# Mutations in a minibinder against U8 snoRNA-decapping enzyme

The target was U8 snoRNA-decapping enzyme from Phlebobranchia, possibly a single domain of it.

Target sequence: GYRHAAHALIYCKMAPSNEKMKHAVMMQLRFDGTLGFPGGFVDGGENLENGLNRELYEEIGLTQANHFTETDYFGSWYHEHIRLMDHFYVKKLTENDFVKLENRTLECHDWGGETMGIIRVPLQKSSKNPNFYSLSQFFQHNFIGNAKHQLIQVLVEKNILPAVDVQDASVNLIN

Starting minibinder, 64 residues: MRRKILLKLYYDGEKLTLYAEDKKLYIVDEDGNPKFTPEKIKNAYRFDLSDGFIITIPEKKIEE

Folding the sequences together gives this model.
Amino acid sequence: GYRHAAHALIYCKMAPSNEKMKHAVMMQLRFDGTLGFPGGFVDGGENLENGLNRELYEEIGLTQANHFTETDYFGSWYHEHIRLMDHFYVKKLTENDFVKLENRTLECHDWGGETMGIIRVPLQKSSKNPNFYSLSQFFQHNFIGNAKHQLIQVLVEKNILPAVDVQDASVNLIN
Amino acid sequence: MRRKILLKLYYDGEKLTLYAEDKKLYIVDEDGNPKFTPEKIKNAYRFDLSDGFIITIPEKKIEE
């Protein structure tokens, strides 16, 4: 059988007083130097959302008020050669709850262990080169598994950035 | 004194290195010029690279 994992993209819309950023998206810096999303393996027989919520409590302090449900399901990625199914979820939070999670992450057991950092994805145009999004440079980093593809698809599907801008930033998409 | 490289960064057309040395965190460009000063917060250091790019690093990781 397949092993199952669940991961989550958490984002928010920032207040208008932050003219440089309309949205924020959370990612993690992993111990191996790759970028990814919070989440983990789901035990056999465990409900996917329950497993995800357990992992998110442990990693970023997510509480029941912001639990993921099946309506947050975005899609699944298959890794046949290692027999892994990665189930991806997306949730929009308020700015206040997003910031609270960033702060709670600093108190979690995994902080400084398996979690080597947290990141807000650069979603604004470069101040030096206003014709380009910093996202294009961000895509040059090393991403674990499908995280880069997952980020790209969510940015488009949730209208976090215009599709054309995401496509331009992702010049070397895998086809 | 040996520096500990934590992350190679790509930002604003530049390659940057985030490293720890003598219990301090630095981001430098390819010529070694310092970039960005971190804010010390509880259990962490936070770099605001502008353009919405924020990196928060555990304090524990700079203590070797």

All structures and binding effects described here were computed, and none were measured.

## N43→L

Mutant N43→L was predicted to behave as a severely compromised binder relative to the starting design, which served as the reference and remained so. In a binder loop, N43 had hydrogen-bonded to target E107 and the backbone of target L106, and through its own backbone to target W111. The mutant could not be placed reliably on the target. Leucine's side chain cannot form hydrogen bonds, so a polar anchor was probably lost.

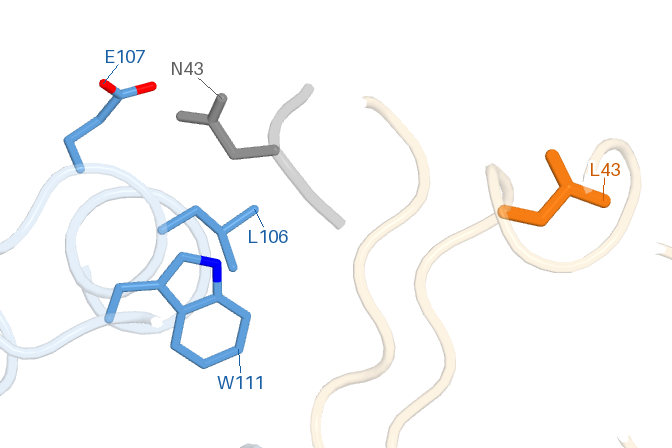
N43→L overlaid on the earlier design's pose, with the old side chain in gray, the new one in orange and target L106, E107 and W111 in blue. Only one of the repeated predictions is pictured each time, with dashes for its possible hydrogen bonds; the text goes by what most predictions agree on, which may be fewer bonds.

## L7→H

Predicted affinity after L7→H stood level with that of the reference, which was retained. On the binder's first strand, histidine packed against target L29 as leucine had, while binder Y10 lost contact with target Q137. The site appeared to accept a small polar ring, but that ring found no additional partners.

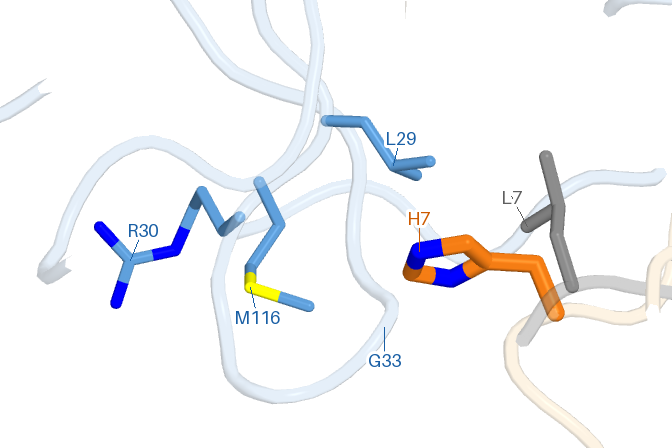
L7→H with target L29, R30, G33 and M116.

## G52→M

G52→M left the binder far weaker in the prediction and was discarded. The loop glycine had only grazed the target, including R120, V121 and Q124, whereas methionine packed against target M14, K22, H23 and A24. Neighboring binder D51 lost its backbone hydrogen bonds to target L123 and Q124 and its packing on S126. New hydrogen bonds from binder D12 and N43 did not compensate. The loop probably needed glycine's small size or flexibility to lie close to the target.

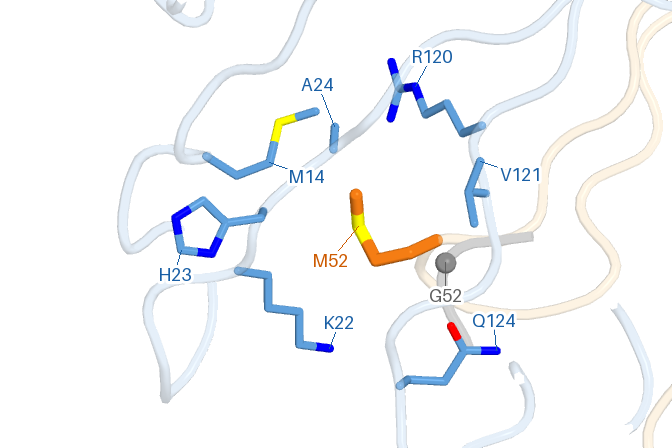
G52→M with target M14, K22, H23, A24, R120, V121 and Q124.

## K42→G

Mutant K42→G was modelled as a binder equivalent to the reference and was not adopted. The mutation removed a salt bridge from this binder loop to target E107, and adjacent I41 stopped packing on target L106. Binder N43 now hydrogen-bonded to target W111 through its side chain instead of its backbone. The salt bridge seemed dispensable, as charge pairs that compete with water often are.

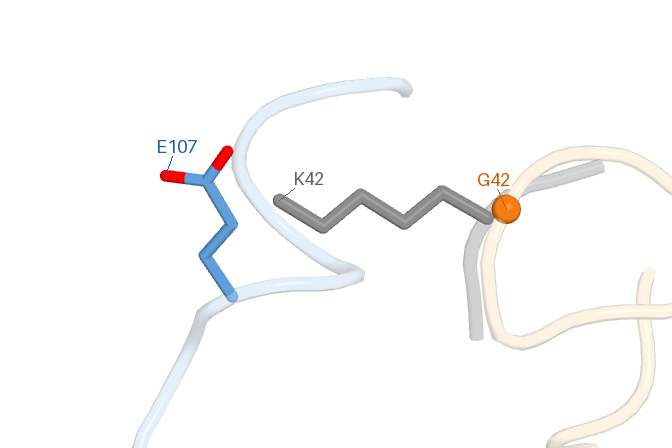
K42→G with target E107.

## D12→T

Computed affinity after D12→T matched that of the reference, so aspartate stayed. In this binder loop, D12 had hydrogen-bonded to target S126 and packed on K128. Threonine kept the packing and replaced the S126 bond with one from its backbone to K128, while binder Y10 lost contact with target Q137. The exchange suggested that no negative charge was required here.

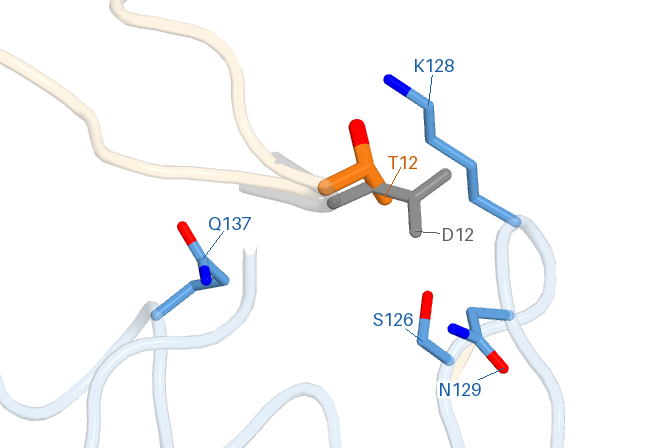
D12→T with target S126, K128, N129 and Q137.

## F53→E

F53→E made the binder weaker in the prediction and was rejected. On the binder's sixth strand, phenylalanine had packed against target I119, P122 and F138. Glutamate kept I119 and P122 but lost F138. Backbone hydrogen bonds from binder Y10 to target H141, and from binder D51 to target L123 and Q124, also disappeared. Placing a charge in this hydrophobic patch was probably costly and may have unsettled the surrounding interface.

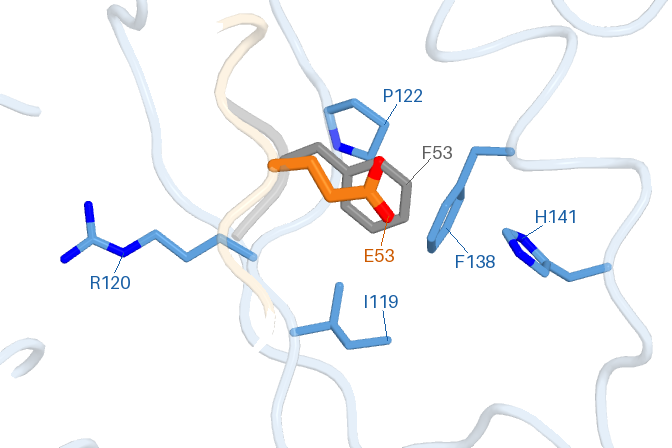
F53→E with target I119, R120, P122, F138 and H141.

## I55→L

Mutant I55→L was predicted to perform like the reference and was not kept. Isoleucine, also on the sixth strand, had made only glancing contact with target I118 and I119. Leucine packed on I119, while binder Y10 lost its packing on target Q137. Rearranging the branches of this hydrophobic side chain apparently mattered little.

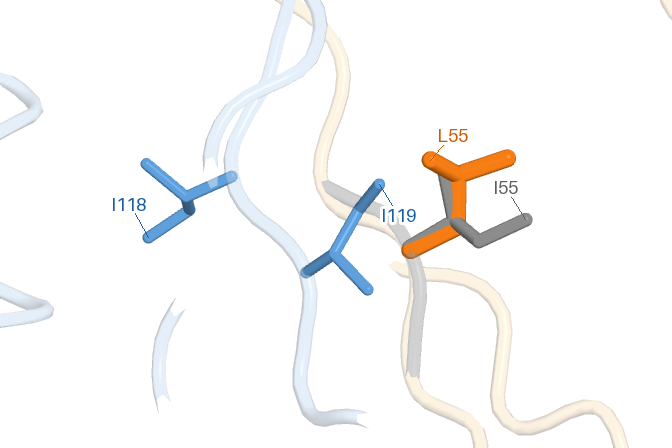
I55→L with target I118 and I119.

## I55→M

Expected affinity after I55→M was on a par with that of the reference, which again stood. Like isoleucine, methionine only brushed target I118 and I119. Binder N43 gained a hydrogen bond to target W111, and binder Y10 lost contact with target Q137. Together with the leucine mutant, this suggested that position 55 accepted hydrophobic side chains of similar size interchangeably.

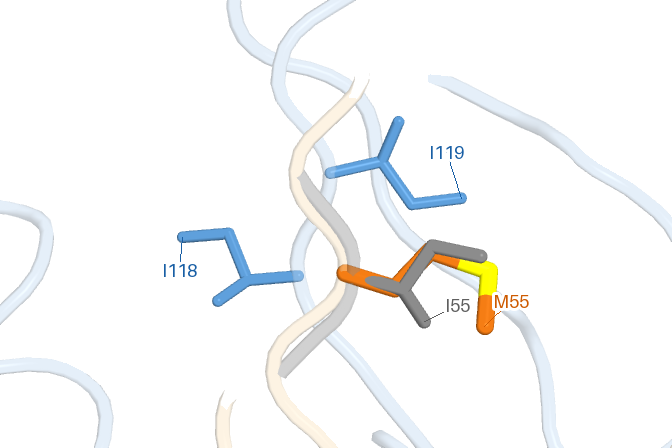
I55→M with target I118 and I119.

## P58→V

P58→V left an equally good predicted binder and was not carried forward. Valine preserved the sixth-strand proline's packing on target W111, G112 and M116. It also formed a backbone hydrogen bond with M116, consistent with gaining the amide hydrogen that proline lacks. Binder L7 reached target G33, but binder K61 lost its hydrogen bond to target G112 and its packing on M116. These gains and losses may have cancelled.

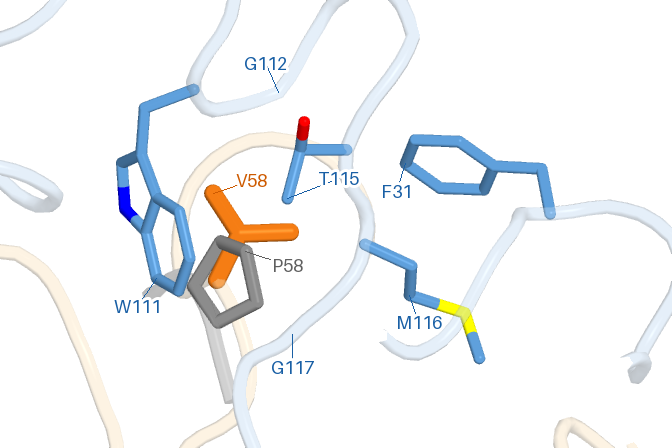
P58→V with target F31, W111, G112, T115, M116 and G117.

## K61→I

Mutant K61→I was predicted to behave as an improved binder and became the reference. In the binder's helix, lysine had packed on target G112 and M116 and hydrogen-bonded to the G112 backbone. Isoleucine retained only the M116 packing, and binder D12 lost its hydrogen bond to target S126. These contact losses did not explain the improvement. Possibly a compact hydrophobic group suited the neighboring methionine better than a flexible, charged one.

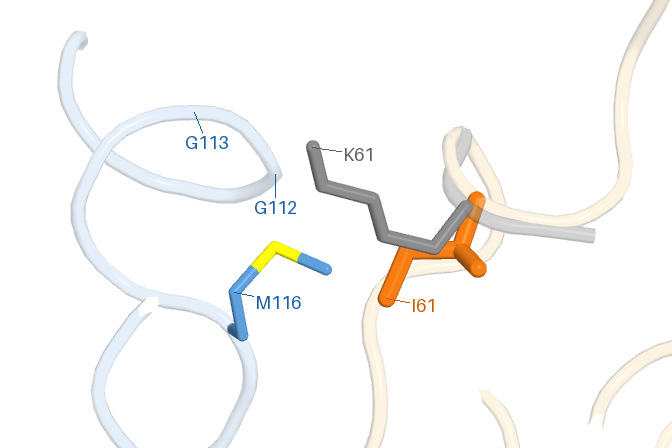
K61→I with target G112, G113 and M116.

## L7→W

Predicted affinity after L7→W rose above that of the reference, and this mutant, which also carried I61, replaced it. Leucine had packed only on target L29. Tryptophan extended the packing to target G33, L35, I119 and H141 and hydrogen-bonded to the G33 backbone. Its large indole ring probably filled a mostly hydrophobic space that neither leucine nor histidine could span, while offering an NH group to the backbone carbonyl.

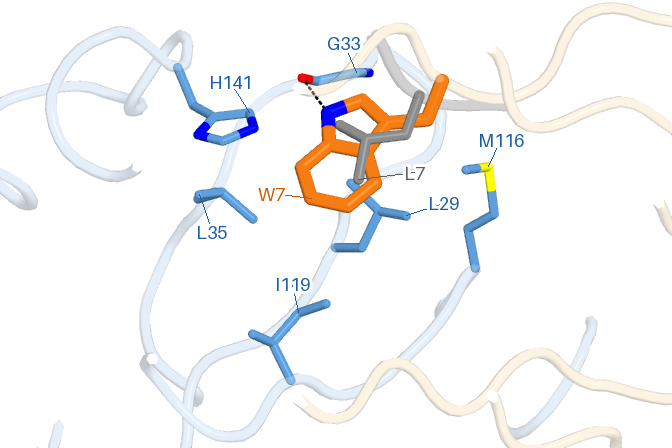
L7→W with target L29, G33, L35, M116, I119 and H141.

## F53→W

F53→W left the binder's predicted strength unchanged, and the reference, now with W7 and I61, was retained. Tryptophan kept phenylalanine's packing on target P122 and F138 but exchanged I119 for H141. Set against the glutamate mutant, this suggested that the patch favored an aromatic or hydrophobic group, with no benefit from a larger ring.

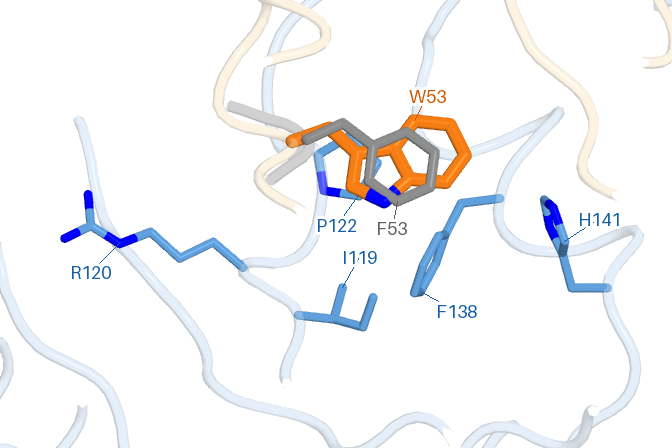
F53→W with target I119, R120, P122, F138 and H141.

## P58→A

Mutant P58→A was computed to be equivalent to the reference, so proline stayed. Alanine still packed on target W111 but lost G112 and M116. Like valine, it formed a backbone hydrogen bond with M116, which may have offset the reduced packing. Neither replacement indicated a specific need for the proline ring.

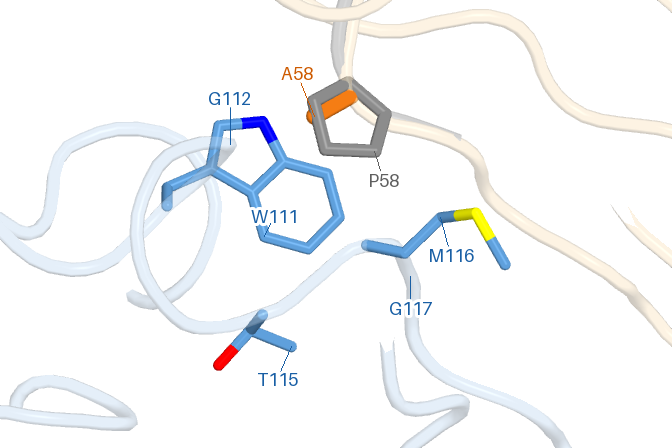
P58→A with target W111, G112, T115, M116 and G117.

## T56→R

Modelled affinity after T56→R stood level with that of the reference, and the mutation was dropped. On the sixth strand, threonine had packed on target W111 and I118 and paired with the I118 backbone. Arginine kept these contacts, added packing on target E102 and L106, and formed a salt bridge with E102. It also brought a positive charge close to target R120, and that repulsion may have erased any gain.

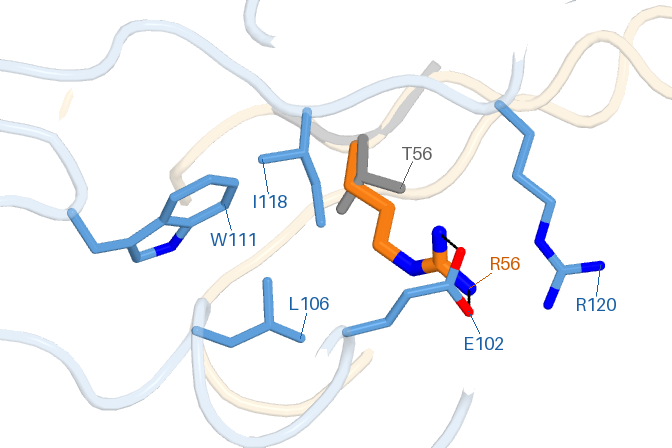
T56→R with target E102, L106, W111, I118 and R120.

## Y10→I

Y10→I gave an equally good binder in the prediction and was not adopted. On the first strand, isoleucine retained tyrosine's packing on target Q137 and Q140 and its backbone hydrogen bond to H141, but no longer packed on H141. The aromatic ring and hydroxyl therefore appeared unnecessary, at least with the backbone bond intact.

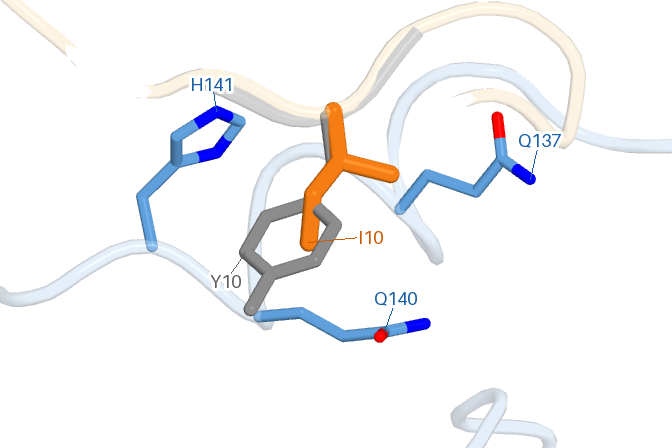
Y10→I with target Q137, Q140 and H141.

## I57→L

Mutant I57→L was expected to bind as well as the reference, which was kept. Both side chains at this sixth-strand position merely skimmed target L29, W111, M116 and G117. Binder N43 gained a hydrogen bond to target E107, while binder A44 lost its packing on target W111. The conservative exchange seemed to make little difference at so loose a contact.

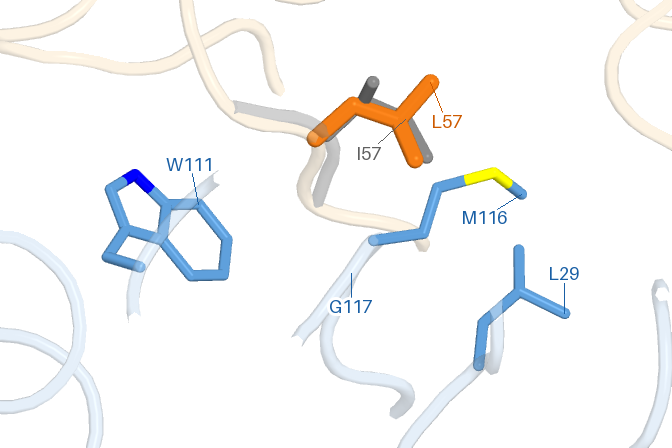
I57→L with target L29, W111, M116 and G117.

## D51→A

Predicted affinity after D51→A equalled that of the reference, so the mutation was set aside. The loop aspartate had packed on target S126, hydrogen-bonded to S134 and paired with the Q124 backbone. Alanine lost both serine contacts but formed backbone hydrogen bonds with target L123 as well as Q124. This position probably contributed mainly through its backbone.

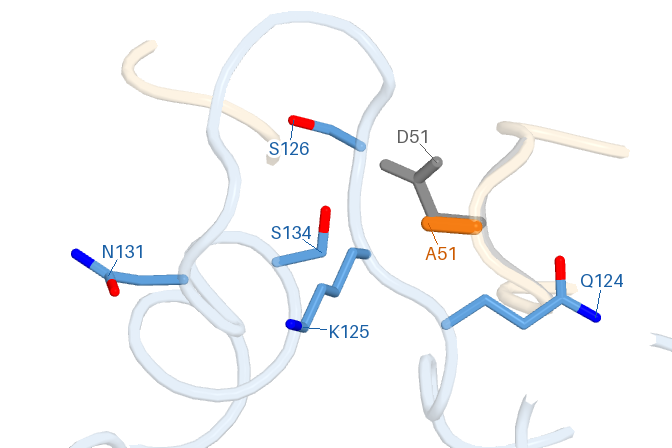
D51→A with target Q124, K125, S126, N131 and S134.

## E14→Q

E14→Q left the binder no stronger or weaker in the prediction and was not retained. On the binder's second strand, glutamate and glutamine alike had only marginal contact with target Q137. Elsewhere, binder D51 gained packing on target S134. The charge at position 14 was probably too peripheral to matter.

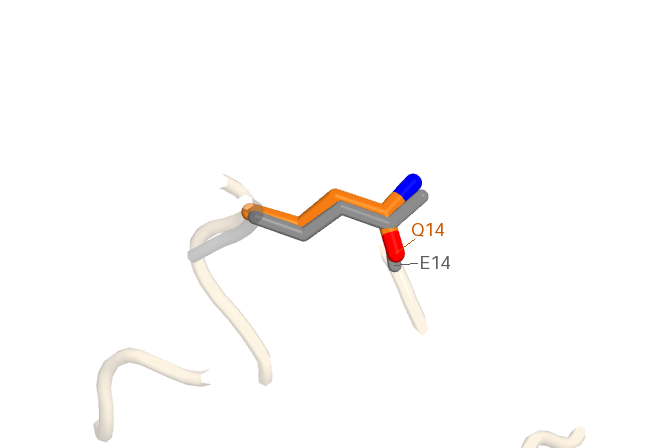
E14→Q, with no target residue close enough to be drawn.

## L6→N

Mutant L6→N was predicted to behave as a compromised binder and was rejected. Leucine on the first strand had packed against target M116, whereas asparagine made no stable contact with the target. Added packing of binder F53 on target H141 did not make up for this. The polar amide was probably a poor partner for methionine, and may also have suited the strand less well.

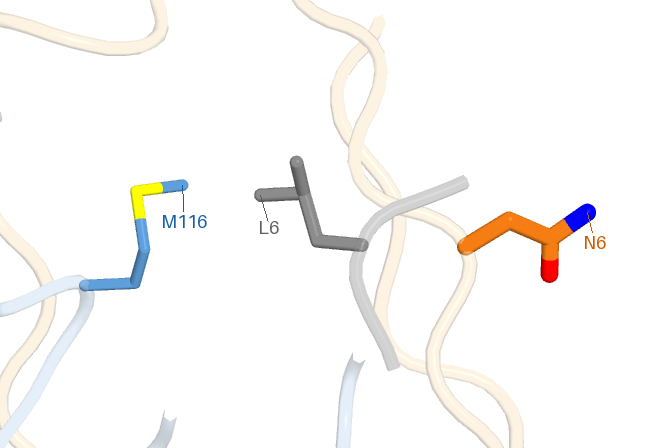
L6→N with target M116.

## The resulting design

The best design carried L7→W + K61→I and was predicted to bind far better than the starting design, with a confidently modelled interface. In this complex, binder I61 packed on target F31 as well as M116.

Final sequence: MRRKILWKLYYDGEKLTLYAEDKKLYIVDEDGNPKFTPEKIKNAYRFDLSDGFIITIPEKIIEE

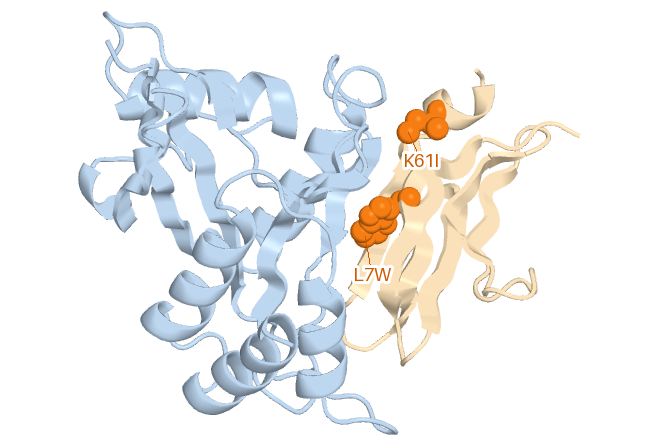
The whole final complex, with the target in pale blue, the binder in pale orange and the side chains of L7→W + K61→I as orange spheres.

## What the target favored

The predictions favored hydrophobic coverage around a backbone pairing of binder I54 and T56 with target R120 and I118. Binder position 7 did best with tryptophan, which reached target L29, L35, I119 and H141 and hydrogen-bonded to G33. Position 53 suited an aromatic ring against target P122 and F138, while leucine at 6 and isoleucine at 61 provided nonpolar partners for target M116.

The predictions also favored keeping asparagine at binder position 43, beside target L106, E107 and W111, and glycine at 52. Positions 10 and 51 made backbone hydrogen bonds and tolerated different side chains. The mutations tried at 12, 14, 42, 55, 56, 57 and 58 were neutral in the models, including those that removed or added a salt bridge. The changes to avoid were a nonpolar replacement at 43, bulk at 52, a negative charge at 53 and a small polar side chain at 6.